User: The target is a Clp R domain-containing protein from Actinomycetes.

Target sequence: MQVQQTDRMSTAVRAARELAASQGSPELFTIHLLTVLSAQNDSTFSALLVANDVDLKAFHEFSANRSRQMIPPTSRKSADAIRPSGEHASLLEDAAVEMAEIGDSRLGTEHVLLAALKYRPGKGAWAVFGLSYPPVRKSLDAIRKNTAV

Starting binder: GVKEILEELMRLVKEAEKKYEELENDPELRTKEAFDEVYDVIDEIFVARNELRRARKKEPMTEEQKKEYKETLELFEEVNRKFNEMFDAWKAQ

Predicted complex (target, then binder):
Amino acid sequence: MQVQQTDRMSTAVRAARELAASQGSPELFTIHLLTVLSAQNDSTFSALLVANDVDLKAFHEFSANRSRQMIPPTSRKSADAIRPSGEHASLLEDAAVEMAEIGDSRLGTEHVLLAALKYRPGKGAWAVFGLSYPPVRKSLDAIRKNTAV
Amino acid sequence: GVKEILEELMRLVKEAEKKYEELENDPELRTKEAFDEVYDVIDEIFVARNELRRARKKEPMTEEQKKEYKETLELFEEVNRKFNEMFDAWKAQ
């Protein structure tokens, strides 16, 4: 990963490693990142969810439950020792592609959401909350238009 | 509509509470499969909560419905918290 992250994104990754460590996870997985991203009330990630009729508290609770359910408590690594799983690293690479396609220069929380919806559709959070790429991508344009004045 | 979705949410939360209590009362029932069953009900609760959020934008809740919704969410939050604590302890054995 050679792309510069926004402050919100860097903060989220650090918090996700702390969550993974607290749960005994051997690696940092996407579900840890989604859990902490949904707790950032001011982020573009959260604004996009709200714009698409998602209850942020519910999304956070769902993601937190999934992080518990999918990761056995087998590790005592500190947050600083937690390394990204291949799945997490691949998502950040896809997010950088999405960032470049949109014409942005820093990897933000919105690019993670958009990449997840575009390249990792499935039953999990996306199915539960009725999220898909096209409406969320359109919402980003709308949010940026309203704040670009 | 709002009425039907709220009734389903209430039913699901009571079902989750009942399943949790069965595991609380009999530790021999605590298996991965039993925990997964509770999480399956909780997933349905999240679906219903999202559906209700969308429905209430089109049809405002009455004051009675708002009270029932608040009480149901408070119960769910307590059940979810206790269930996650039980699951975390079980995993650590």

Expert: All structures and effects on binding here are a model's predictions, not measured results.

User: The first trial changes the binder with F46Y and K57R, both in helix 2. Phe46 rests on the target's Ala58, Glu61 and Phe62, and Lys57 forms a salt bridge with target Asp53. Is predicted binding better, worse or the same?

Expert: Worse. Tyr46 adds a hydrogen bond to target Glu61 and Arg57 keeps the bridge, but binder Asn80 and Lys91 lose contact with target Asn65 and Pro73. The larger side chains may shift helix 3.

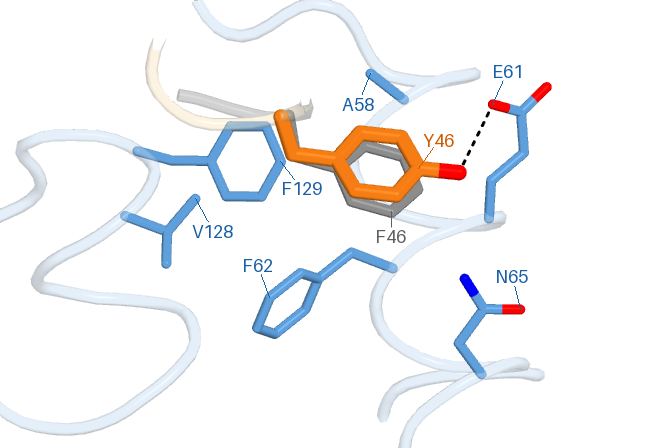
F46Y beside target Ala58, Glu61 and Phe62, with the old side chain gray, the new one orange and target residues blue. In every panel, a dashed line is a polar contact in that particular model; the text follows the consensus of the predictions, so the two can differ.

User: Next is F46V with F87D. Phe87, in helix 3, lies against target Gln69. Is the pair predicted to be affinity-enhancing, affinity-reducing or neutral?

Expert: Strongly affinity-reducing, with no reliable pose predicted. Removing both rings probably strips away too much nonpolar contact.

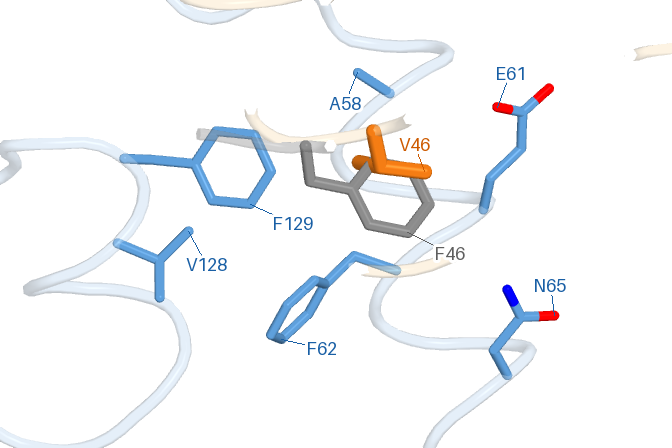
F46V with target Ala58, Glu61 and Phe62.

User: Take I42V and K91R. Ile42 grazes target Asn65, while Lys91 hydrogen-bonds to the target's Arg68 backbone and touches Pro73. Is this a predicted gain, a loss or neutral?

Expert: A loss. Val42 still grazes Asn65, and Arg91 adds a bond to the target's Ile71 backbone, so the contacts don't explain it.

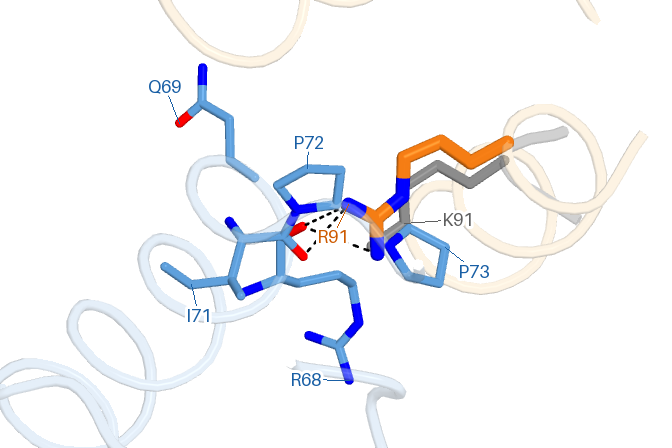
K91R with target Arg68, Ile71 and Pro73.

User: D26N alters a loop residue with no lasting target contact, and F87Y alters the ring against target Gln69. Is modelled binding better, worse or the same?

Expert: About the same, so the starting design remains the running best. Asn26 makes no lasting contact, and Tyr87 brushes target Arg68 and Gln69. Keeping a ring may be enough.

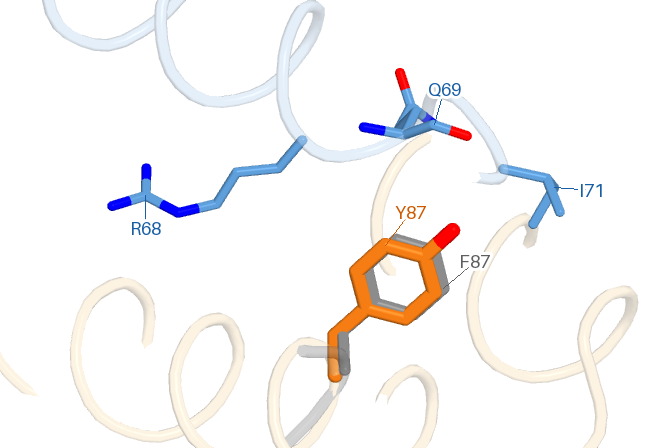
F87Y with target Arg68 and Gln69.

User: F87V replaces that ring, and D88Y replaces a salt bridge partner of target Arg68. How would you classify the predicted effect on affinity?

Expert: Strongly affinity-reducing. Tyr88 reaches target Pro73, but the bridge is gone, Val87 loses touch with the target, and binder Tyr39 leaves target Asn65. Both the ring and the charge may matter.

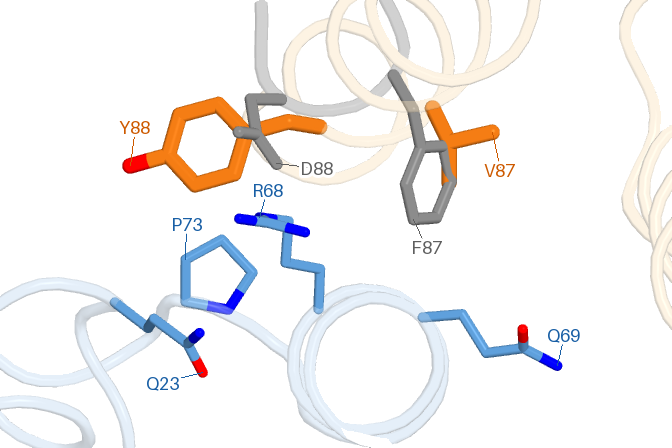
D88Y and F87V with target Arg68, Gln69 and Pro73.

User: Now F46V comes with E77V. Glu77, in helix 3, pairs with target Lys57 but sits near the like-charged target Glu61. Is the prediction gain, loss or neutral?

Expert: Loss. Val46 touches target Ala58, Phe62 and Phe129 but not Glu61, and Val77 cannot bridge to Lys57, which may explain it. The milder drop suggests that F87D contributed to the earlier F46V result.

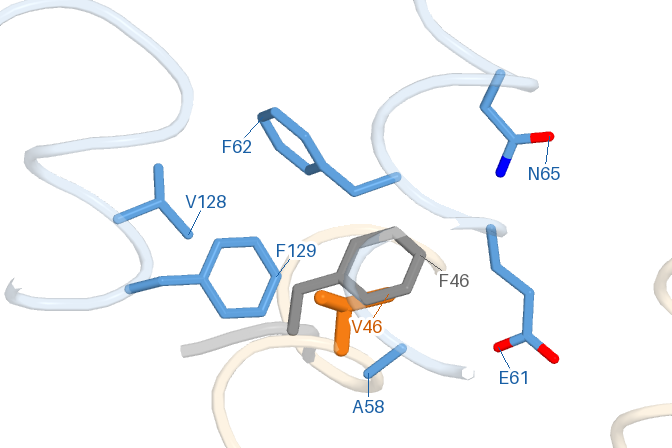
F46V with target Ala58, Phe62 and Phe129.

User: E17N alters a helix 1 residue with no lasting target contact, and F46L replaces the ring on target Ala58, Glu61 and Phe62. Is predicted binding better, worse or the same?

Expert: Better, and this becomes the running best. Leu46 keeps those contacts, binder Asp43 gains target Phe62, and binder Arg49 shifts from target Glu61 toward Lys57. Asn17 makes no lasting contact, so leucine's fit is the likelier cause, though it isn't isolated.

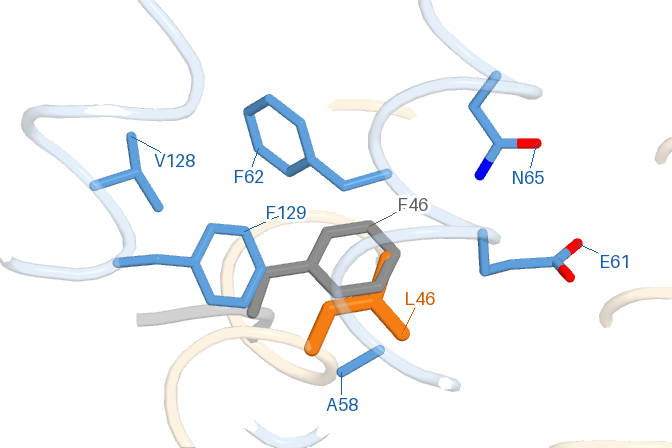
F46L with target Ala58, Glu61 and Phe62.

User: L46F puts the ring back on that patch, and K57R alters the bridge to target Asp53. Is that expected to enhance affinity, reduce it or be neutral?

Expert: Reduce it. Both positions keep their partners, but binder Asp43 leaves target Phe62 and binder Asp36 loses its bond to target Gln69. This fits a preference for leucine, although Arg57 could share the blame.

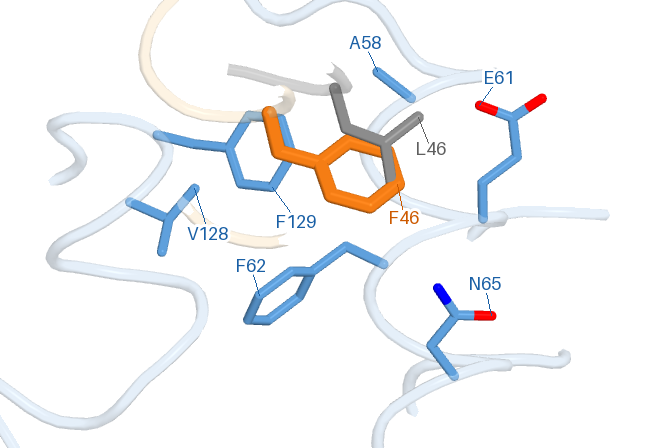
L46F with target Ala58, Glu61 and Phe62.

User: Consider Y39H and N84E. Tyr39, in helix 2, covers target Asn65 and Gln69, and Asn84, in helix 3, touches target Arg68. What is the predicted label: gain, loss or neutral?

Expert: A large loss, although Glu84 forms a salt bridge with Arg68. His39 no longer reaches Asn65, and binder Asp36 loses Gln69. The smaller ring may cover this helix poorly.

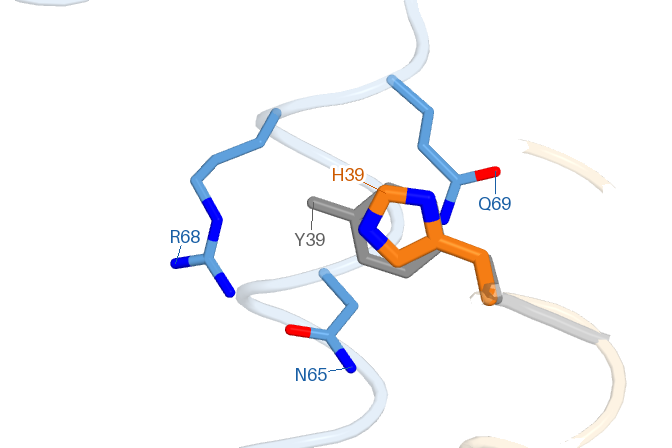
Y39H with target Asn65, Arg68 and Gln69.

User: I42L alters the residue grazing target Asn65, and D88F the one bridging to target Arg68. Is computed binding better, worse or the same?

Expert: Worse. Leu42 still only grazes Asn65, and Phe88 finds no lasting partner. Binder Asn80 and Asn84 gain bonds to Asn65, but these apparently don't replace the bridge.

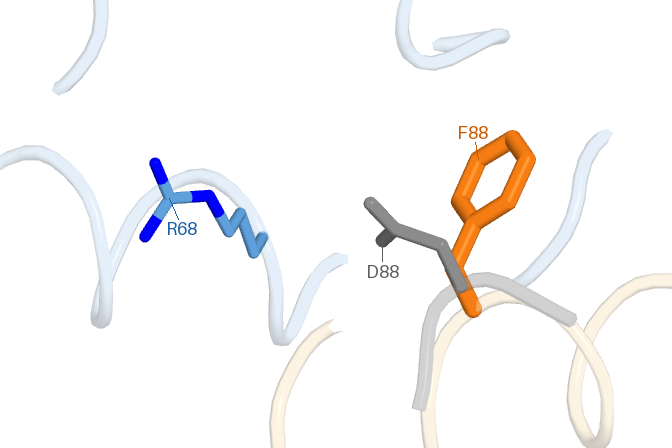
D88F with target Arg68.

User: Next are L46I and N50R. Leu46 sits on the Phe62 patch, while Asn50 bonds to the target's Asp55 backbone and touches Phe129. How do you classify the predicted affinity?

Expert: Strongly reduced, and the model cannot place the binder reliably. Arginine may be too long for this spot, or isoleucine's branch may fit badly.

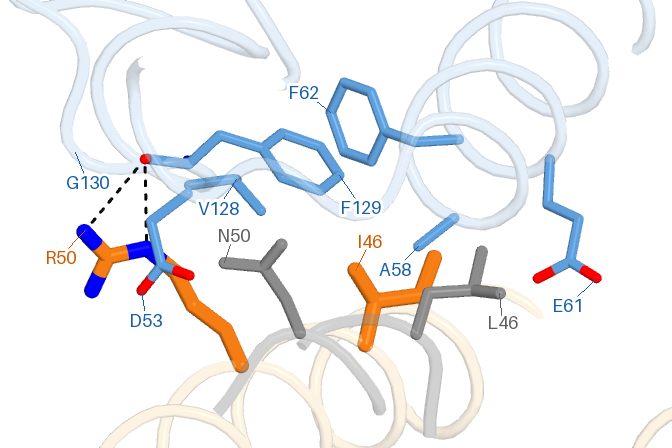
L46I and N50R with target Ala58, Phe62 and Phe129.

User: What about R49H and K57Q? Binder Arg49 bridges to target Asp55, beside target Lys57, and binder Lys57 bridges to target Asp53. Is this a predicted gain, a loss or neutral?

Expert: A large loss. His49 and Gln57 only brush those aspartates. Binder Arg53 picks up a bridge to Asp55, but this acidic loop seems to need more positive charge.

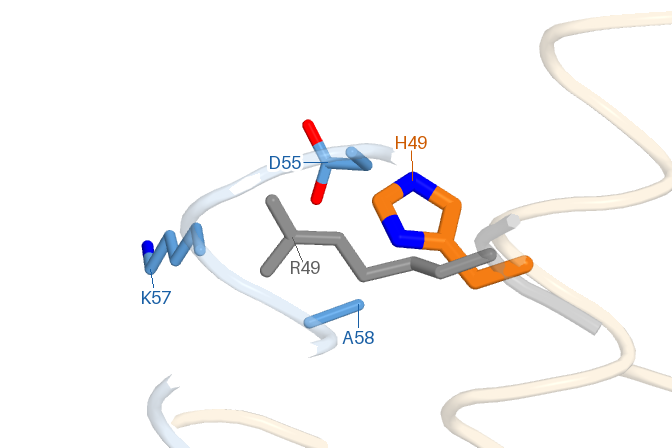
R49H with target Asp55, Lys57 and Ala58.

User: L46M and R49H alter the Phe62 patch contact and the Asp55 bridge together. Is predicted binding better, worse or the same?

Expert: Far worse, with no dependable pose. His49 has already appeared in a large drop, so methionine may not be responsible.

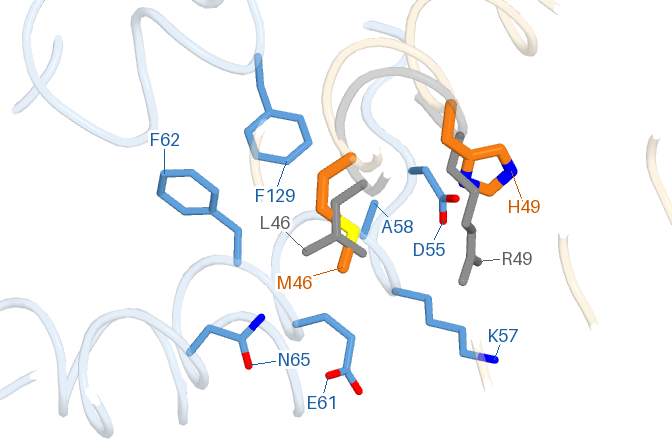
L46M and R49H with target Asp55, Ala58 and Phe62.

User: L46H and R49F replace the same two residues. Are they predicted to be affinity-enhancing, affinity-reducing or neutral?

Expert: Strongly affinity-reducing, again without a trustworthy pose. Phenylalanine cannot form the bridge, and polar histidine probably suits the largely nonpolar patch poorly.

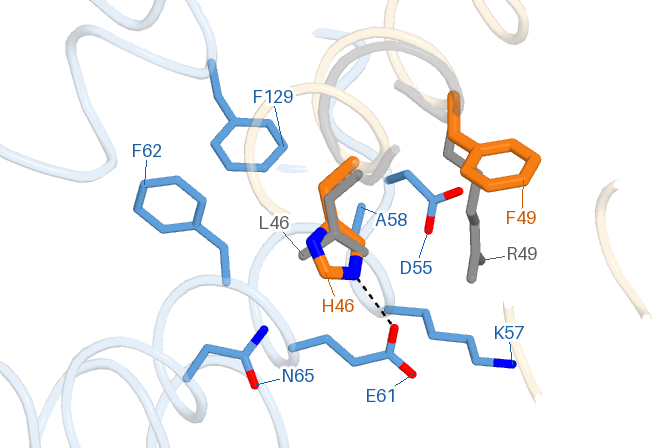
L46H and R49F with target Asp55, Ala58 and Phe62.

User: Now V47I and N50T, in helix 2. Val47 just brushes target Val128, and Asn50 contacts target Phe129 and the Asp55 backbone. Is the prediction gain, loss or neutral?

Expert: Gain, and both changes join the running best. Ile47 settles against Val128, while Thr50 keeps the backbone bond and the Phe129 contact. Isoleucine's extra carbon and threonine's methyl group plausibly suit these nonpolar neighbours, though their shares can't be separated.

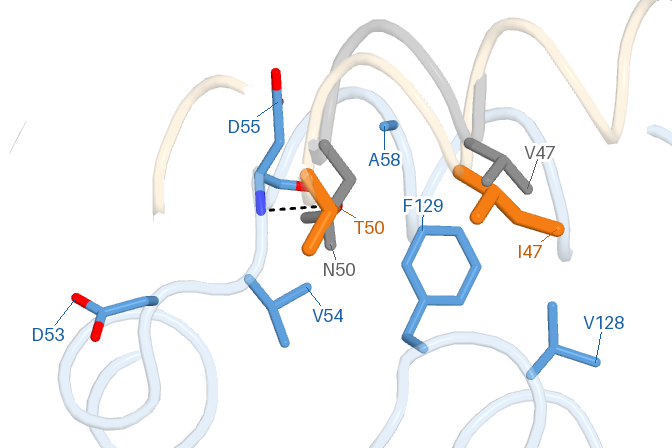
N50T and V47I with target Asp55, Val128 and Phe129.

User: Take D36L and F87Q. Asp36, in helix 2, hydrogen-bonds to target Gln69, and Phe87 now lies against target Arg68 and Gln69. Is modelled binding better, worse or the same?

Expert: Far worse. Leu36 touches Gln69 but cannot hydrogen-bond through its side chain, and Gln87 makes no lasting contact. This again suggests that position 87 needs a ring.

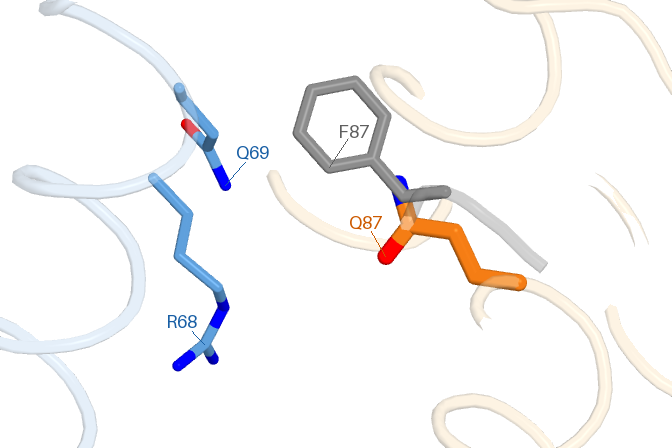
F87Q with target Arg68 and Gln69.

User: Consider D43E and K57M. Asp43 bridges to target Arg66 and touches Phe62, and binder Lys57 bridges to target Asp53. How would you classify the predicted effect?

Expert: Strongly affinity-reducing. Glu43 keeps both contacts, whereas Met57 touches Asp53 without a charge, and binder Asn84 loses a bond to target Glu61. The missing bridge is the likelier cause.

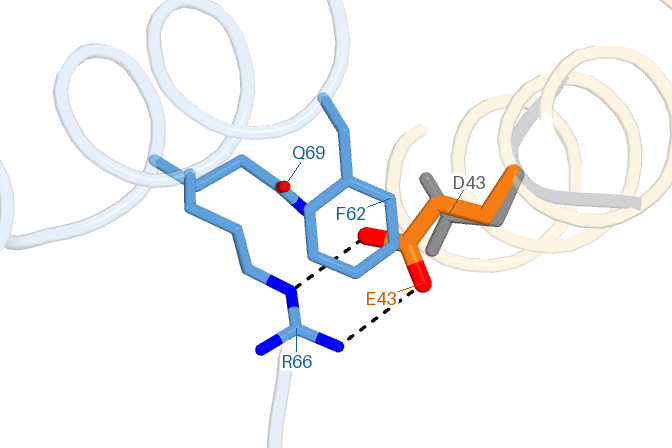
D43E with target Phe62 and Arg66.

User: Which design is best overall, and what does this target want?

Expert: The best carries E17N, F46L, V47I and N50T, and is predicted to bind far better than the start, with a confidently modelled interface.

Final binder: GVKEILEELMRLVKEANKKYEELENDPELRTKEAFDEVYDVIDEILIARTELRRARKKEPMTEEQKKEYKETLELFEEVNRKFNEMFDAWKAQ

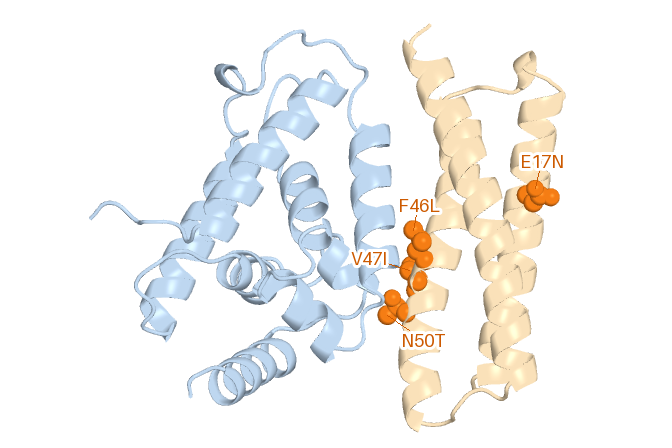
The final complex, with the target pale blue, the binder pale orange and the side chains that differ from the start as orange spheres.

The predictions favor a compact, largely nonpolar centre on binder helix 2: Leu46 against target Ala58, Glu61 and Phe62, Ile47 against Val128, and Thr50 touching Phe129 while bonding to the Asp55 backbone.

Around it they favor complementary charges, with binder Arg49 and Lys57 facing target Asp55 and Asp53, and binder Asp43 and Asp88 facing target Arg66 and Arg68. Near target Gln69, they favor the hydrogen bond from binder Asp36 and aromatic rings at 39 and 87, with tyrosine tolerated at 87.

They argue against removing the charge at 49, 57 or 88, losing the ring at 87, or putting a long side chain at 50. An added hydrogen bond or salt bridge is no guarantee of better predicted binding. Since every trial pairs two changes, these single-position preferences remain inferences.